A tyrosine on a short helical turn, flanked by two more tyrosines, marks the site on the target, a head-tail adaptor protein. The binder is a minibinder of 73 residues. All structures here, and every gain, loss or lack of change, are computed estimates rather than measurements.

Target sequence: MTNTLNGWEVPLTLKRIKQSIIDGDSVKTEEIINFQGVFQPLRDDQLQFKPEGQRSWSWYWIHAKAGTLNLQTQDKIEFQGTRYKVMSVKDYSLYGYIEYQVILDYE

Starting binder sequence: QPPPSLSTIFDRIRRAFREKMKGEKPNPPPYPLHYFFEILLEALKENGVDPSDPEVAKRARELLEELLKEFLQ

Backbone model:
């Protein structure tokens, strides 16, 4: 498996809350998974398509290899001590990649 | 005349992509991958290539990797 984006990818961390039932009780656990992805800011021509109240948010693309990790909307991603929230997923698995859009998450 | 082979189609796509990018200069940050993916997807559609065909998918990935090495330094 060739990593053509080697040198462009940065380490990212998925933090996902899972709920399960243990002895009849709802229990929350946090799943932590490290992965590699390309982290790029959205350009103005993409931001203009956002609803007016969202255009001033800090939006980024994350590109990751398909089949290694499937992020879902509302998943939290940490990068260099800052947290981001997954807002959308676009399937470029034809090329072997998935494209995510994330926003800076202050919470 | 017989329809062009996949190899011929992908050679055309490679040349068309390089012509489109010929005047582009590297900028900081690097050119967004989103645009690379969309340009190639449009080229596949224009040539009537079925992306669900496993051989098409293989060639598209190979071409993308070739172009990324060339244009994203």

That central tyrosine, target Y95, touches binder F37, L40 and L41 of helix 2 and A60, R61 and L64 of helix 3. Helix 2 also crosses the target's strands, while helix 3 reaches target T4, L5 and W8. Each mutant is made from the template, the best design so far, and compared with it.

The mutant F37->W/L64->N ranks worse than the starting design. Binder F37 and L64 both lie against target Y95 and Y97, and after their replacement the binder cannot be placed reliably. A bulkier ring may crowd the tyrosines, or a polar amide may cover them poorly, but the two effects cannot be separated.

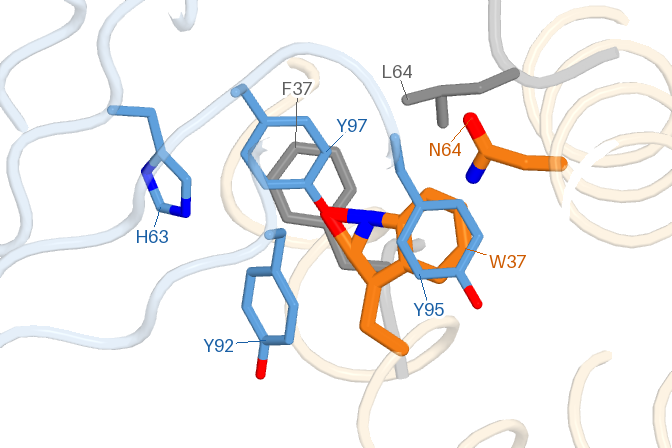
F37->W/L64->N near target H63, Y92, Y95 and Y97, with old side chains gray, new ones orange and target residues blue. These views use one predicted model apiece and draw its polar contacts as dashes; only those that persist from model to model count as bonds in the text.

With L64->F/E65->L, predicted affinity is about unchanged, and the template stays. In binder helix 3, F64 meets target Y95 and Y97 as leucine does, suggesting room for a larger hydrophobic group. Binder L65 still touches target T4 but cannot form the glutamate's hydrogen bond, and binder A60 loses contact with target Y95.

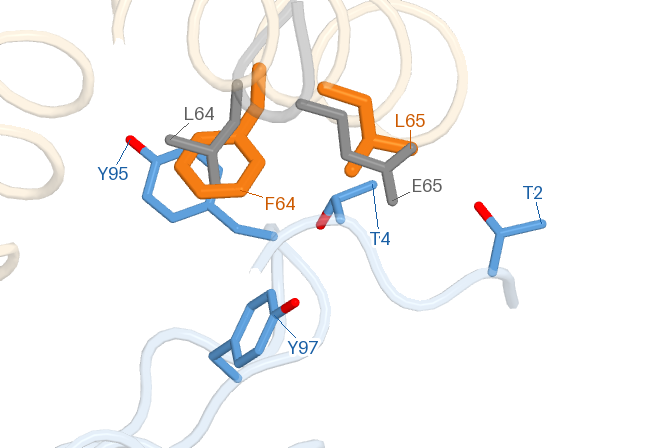
L64->F/E65->L beside target T2, T4, Y95 and Y97.

N27->D/P30->S comes out ahead in the prediction and becomes the template. At the start of binder helix 2, the proline's contact with target W8 gives way to a backbone hydrogen bond between S30 and target R43. In the preceding loop, N27 grazes that arginine, whereas D27 has no stable partner. A freer backbone or a negative charge near the arginine could each be responsible.

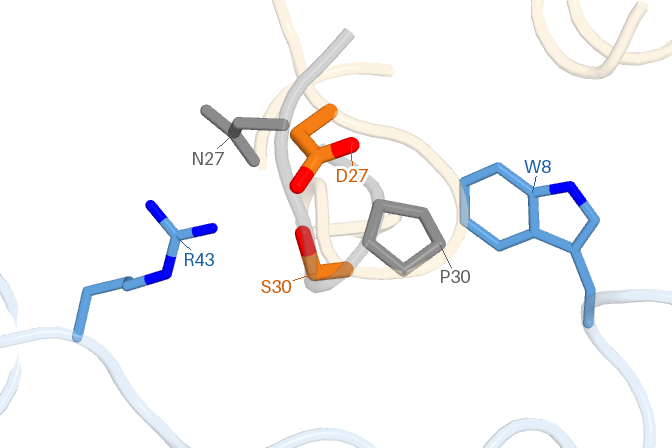
N27->D/P30->S with target W8 and R43.

E38->D/P51->R ranks level with the template and is not kept. Binder E38 forms a salt bridge with target K90 and a hydrogen bond with target Y92; aspartate, one methylene shorter, holds neither. Binder loop residue P51 rests on target L94, which arginine only brushes. New packing by binder L41 and A57 may offset these losses.

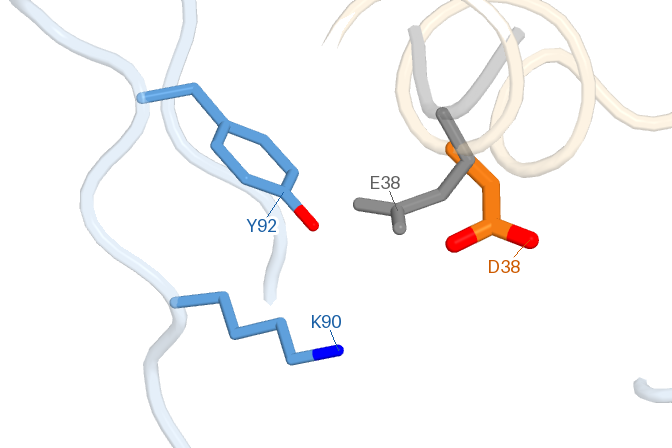
E38->D with target K90 and Y92.

By the model, L33->S/H34->Q is far less likely to bind. In the template's helix 2, L33 sits against target W8, V38 and H63, while H34 lies on target W61 and hydrogen-bonds to target E99. The mutant has no dependable docked arrangement. Removing a hydrophobic side chain and a ring together probably weakens packing on the strands, although neither loss is tested alone.

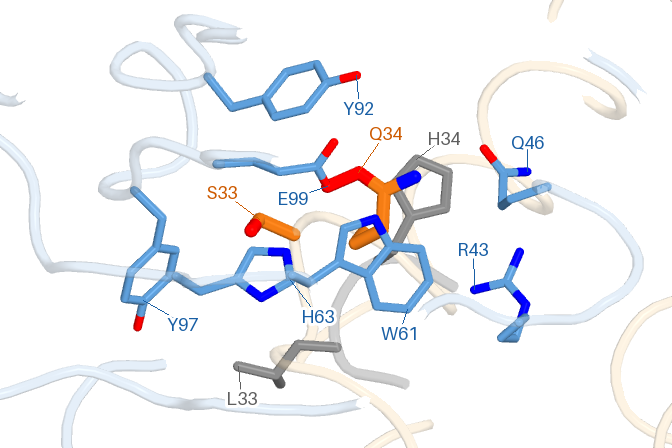
L33->S/H34->Q among target residues including W61, H63, Y97 and E99.

Predicted affinity increases greatly with E38->Y/A57->V, and both replacements are carried forward. In binder helix 3, V57 settles against target L94, which alanine hardly reaches. Binder Y38 gives up the glutamate's links to target K90 and Y92 without finding a lasting partner. The binder also shifts: its E24 pairs with target R43 and its P29 meets target L5 and W8, while its S30 and Y31 lose backbone hydrogen bonds. The gain may reflect the added hydrophobic contact, the repositioning or both.

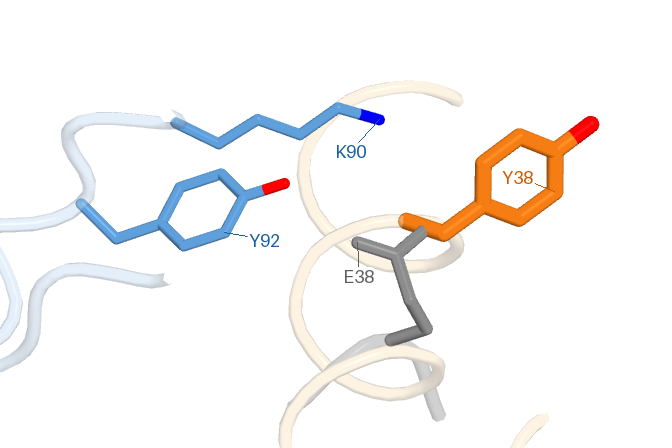
E38->Y with target K90 and Y92.

F37->M/R61->Q falls far behind in the prediction. Binder M37 touches target Y92, Y95 and Y97, just as phenylalanine does. Binder Q61 stays against target Y95 but lacks the arginine's hydrogen bond to the backbone of target L94. That missing bond, or a flexible chain in place of a rigid ring, may outweigh the new contacts made by binder D27 and L33.

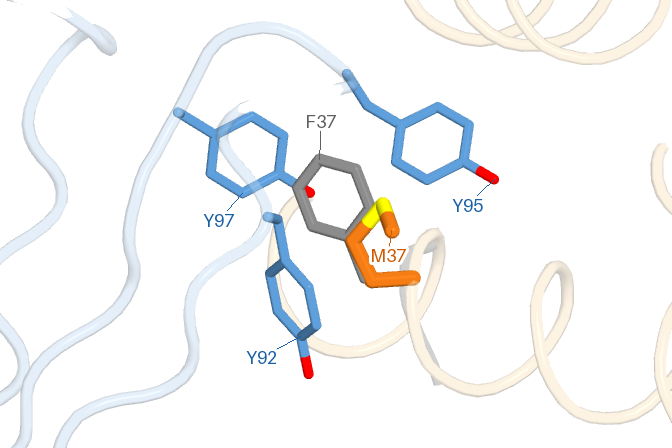
F37->M beside target Y92, Y95 and Y97.

The mutant F37->I/L44->K ranks far worse. In the template's helix 2, F37 contacts the three target tyrosines and L44 only skims target Y95; for the mutant, no trustworthy placement emerges. Isoleucine branches close to the backbone and may fit badly here, and lysine brings charge to a hydrophobic margin, but both explanations are conjecture.

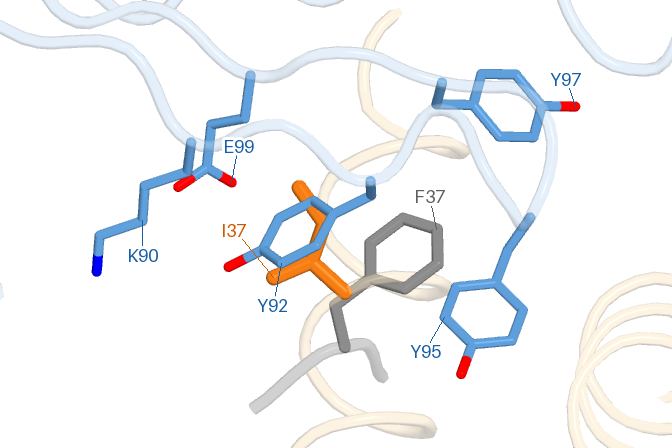
F37->I, laid onto the template's pose, with target K90, Y92, Y95, Y97 and E99.

For Y31->W/R61->H, predicted affinity decreases. Binder W31 retains the tyrosine's packing on target R43 and W61. Binder H61 likewise keeps both the hydrogen bond to the backbone of target L94 and the contact with target Y95. The contacts therefore do not explain the decline.

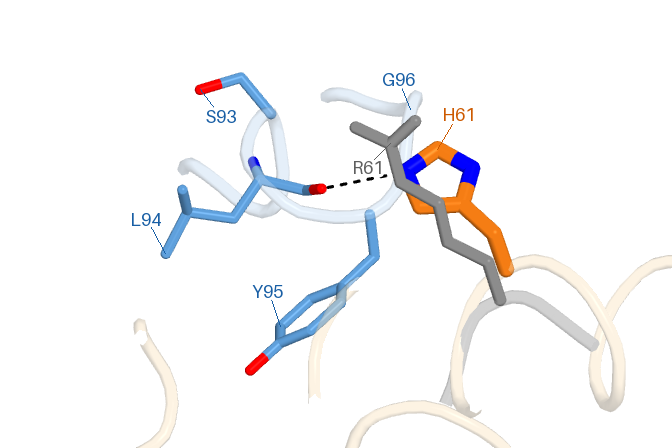
R61->H next to target S93, L94, Y95 and G96.

P28->Y/Y38->E is more likely to bind, by the model, and is adopted as the template. In the binder loop, P28 touches target W8 and Q40, whereas Y28 spreads over target Q40, R43 and W61 and hydrogen-bonds to the backbone of target P41. A ring with a polar tip suits this mixed aromatic and polar patch. The restored binder E38 makes only marginal contact with target K90, so the tyrosine offers the more visible explanation, though its effect is not isolated.

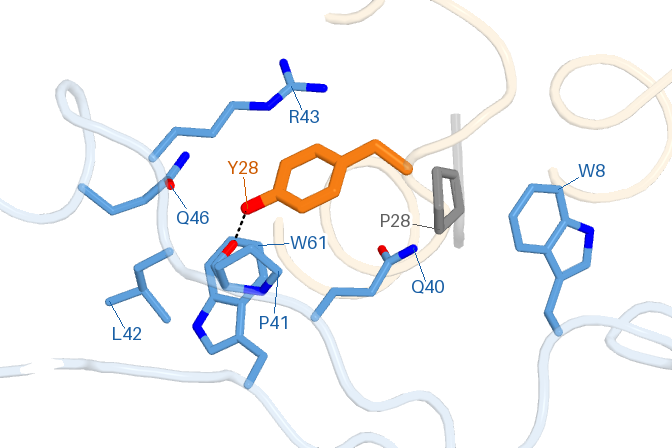
P28->Y among target residues including W8, Q40, P41, R43 and W61.

L33->Y/F37->L brings a large decrease in predicted affinity. Binder L33 lies against target L5, H63 and Y97; tyrosine keeps only the last of these and reaches target T4. Binder L37 still meets all three target tyrosines. The binder moves, breaking the salt bridge from its E24 to target R43 and the contacts of its P29 with target W8 and Q40. Tyrosine may be too large for the space at binder position 33.

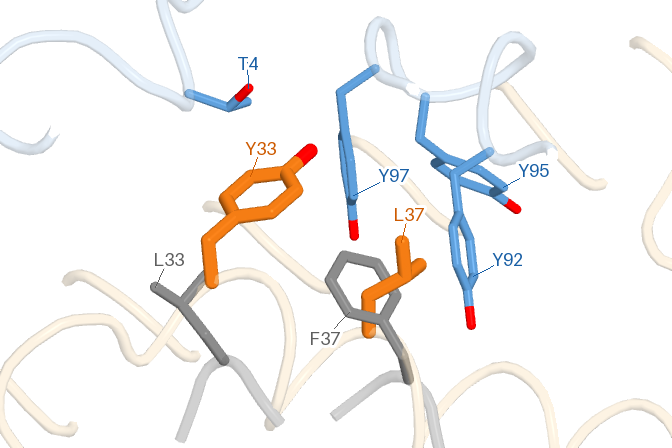
L33->Y/F37->L with target T4, Y92, Y95 and Y97, the old binder laid onto the new pose.

D27->Y/V57->L comes out far behind in the prediction. Binder position 27 only grazes target W8 and Q40 with either side chain, and binder L57 touches target Y95 as well as L94. The losses lie at binder Y28, which parts from target P41, R43 and W61. A bulky neighbor in the loop, or a longer side chain pushing from helix 3, could be dislodging it.

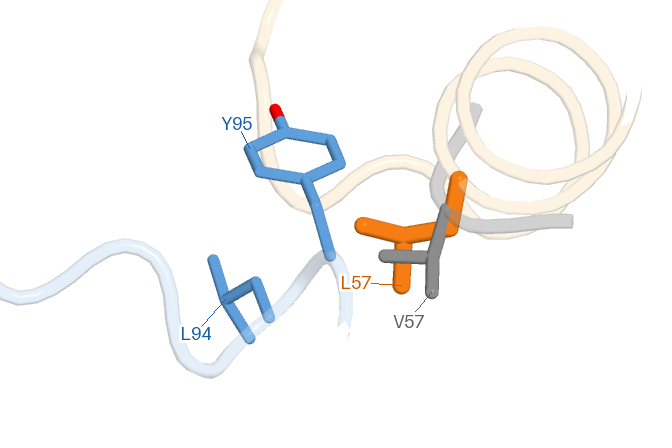
V57->L beside target L94 and Y95.

D27->N/S30->A leaves the ranking essentially where it is, and the template is retained. Binder N27 is as peripheral as the aspartate. Binder A30 keeps the backbone hydrogen bond to target Q40 and the packing on target Q40 and W61, losing only the serine hydroxyl's bond to the glutamine. Neither that hydroxyl nor the charge at position 27 appears essential in this template.

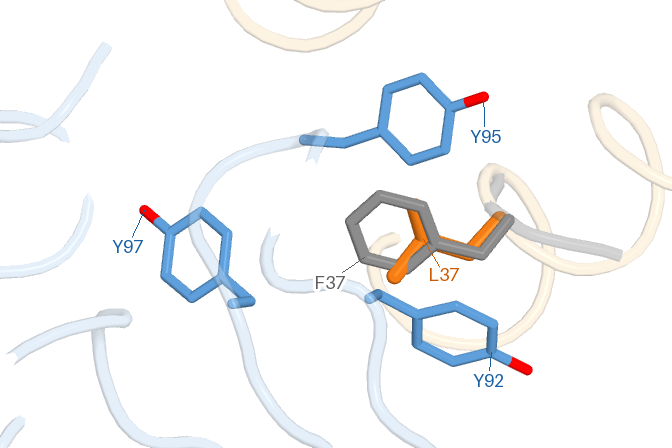
F37->L beside target Y92, Y95 and Y97.

F37->L/K69->Y, which precedes D27->N/S30->A in the series and is made from the same template, ranks about the same and is not kept. Binder L37 holds target Y92 and Y95 but loses Y97, while Y69 in binder helix 3 scarcely reaches target T4, on which the lysine rests. An aromatic ring at binder position 37 thus seems dispensable, which points toward L33->Y as the likelier cause of the drop with L33->Y/F37->L.

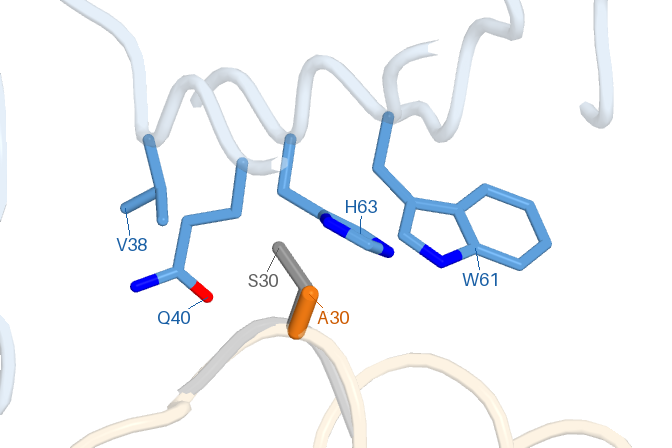
S30->A with target V38, Q40, W61 and H63.

Y28->S/S52->W is less likely to bind, by the model. Binder S28 touches and hydrogen-bonds to target Q40 but does not extend to target P41, R43 or W61 as tyrosine does. In the other binder loop at the interface, W52 rests on target L94, which serine barely meets. That added contact apparently fails to compensate, consistent with a useful role for binder Y28.

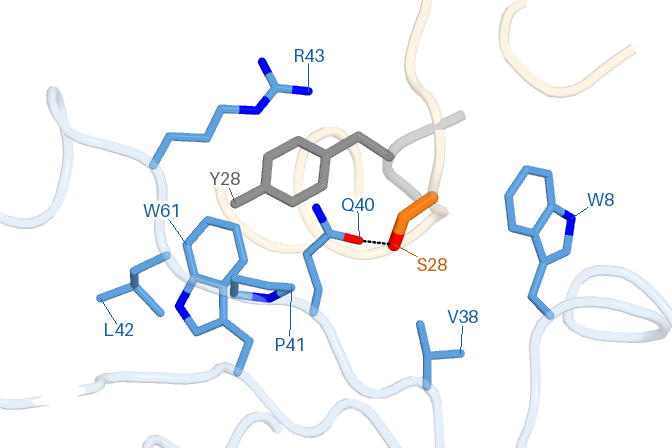
Y28->S among target residues including Q40, P41, R43 and W61.

P32->A/F37->G ranks better and becomes the template. Binder position 32 has no persistent target contact as either proline or alanine. Binder G37 gives up the ring's packing on the three target tyrosines and forms a backbone hydrogen bond with target Y97. Binder D27, S30 and Y31 gain contacts with target W8, H63 and W61, respectively. Removing the ring may let helix 2 sit closer, although replacing the proline may also relax its first turn.

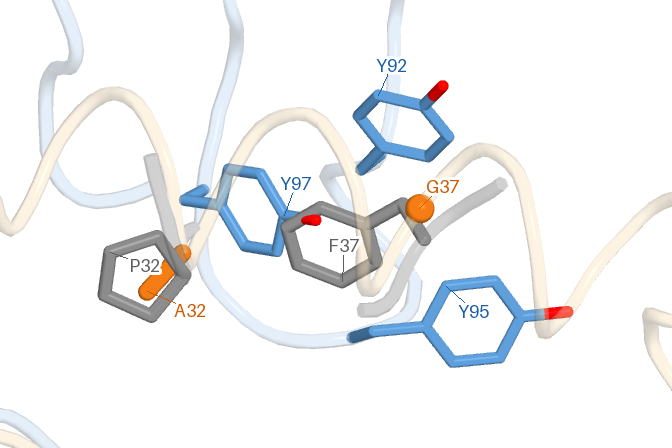
P32->A/F37->G with target Y92, Y95 and Y97.

This last template is the best design overall, ranking far better than the start and having a confidently predicted interface. It carries N27->D/P28->Y/P30->S/P32->A/F37->G/A57->V, with position 38 back at its original glutamate.

Final binder sequence: QPPPSLSTIFDRIRRAFREKMKGEKPDYPSYALHYFGEILLEALKENGVDPSDPEVVKRARELLEELLKEFLQ

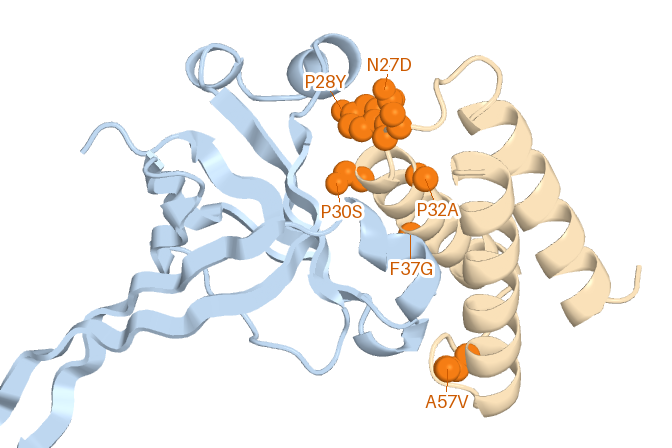
The whole final complex, with the target pale blue, the binder pale orange and side chains that differ from the start shown as orange spheres.

Over the target's strands and the adjoining loop, the predictions favor a binder that combines packing with polar bonds. Tyrosine at binder position 28 covers target Q40, R43 and W61, a small residue at 30 offers its backbone to target Q40, and binder P29 and Y31 extend the packing. Leucine at binder 33 and histidine at 34 meet target H63 and Y97, and target W61 and E99, respectively. Binder E24 and E38 pair with target R43 and K90, although the second bridge appears optional.

Around target L94 and Y95, the predictions favor moderate hydrophobic side chains, with valine at binder position 57 and leucine at 40 and 41, together with arginine at 61 bonding to the target backbone. Nearby, binder position 64 accepts leucine or phenylalanine. Position 37 needs no ring, and glycine there, paired with alanine at 32, ranks best.

The predictions disfavor mutants that shrink binder Y28 to serine, replace L33, H34 or R61, put polar side chains at 44 or 64, enlarge 27 and 57 together, or place tryptophan, methionine or isoleucine at 37. Each of these warnings rests on paired replacements, so it applies most firmly to the combination modelled.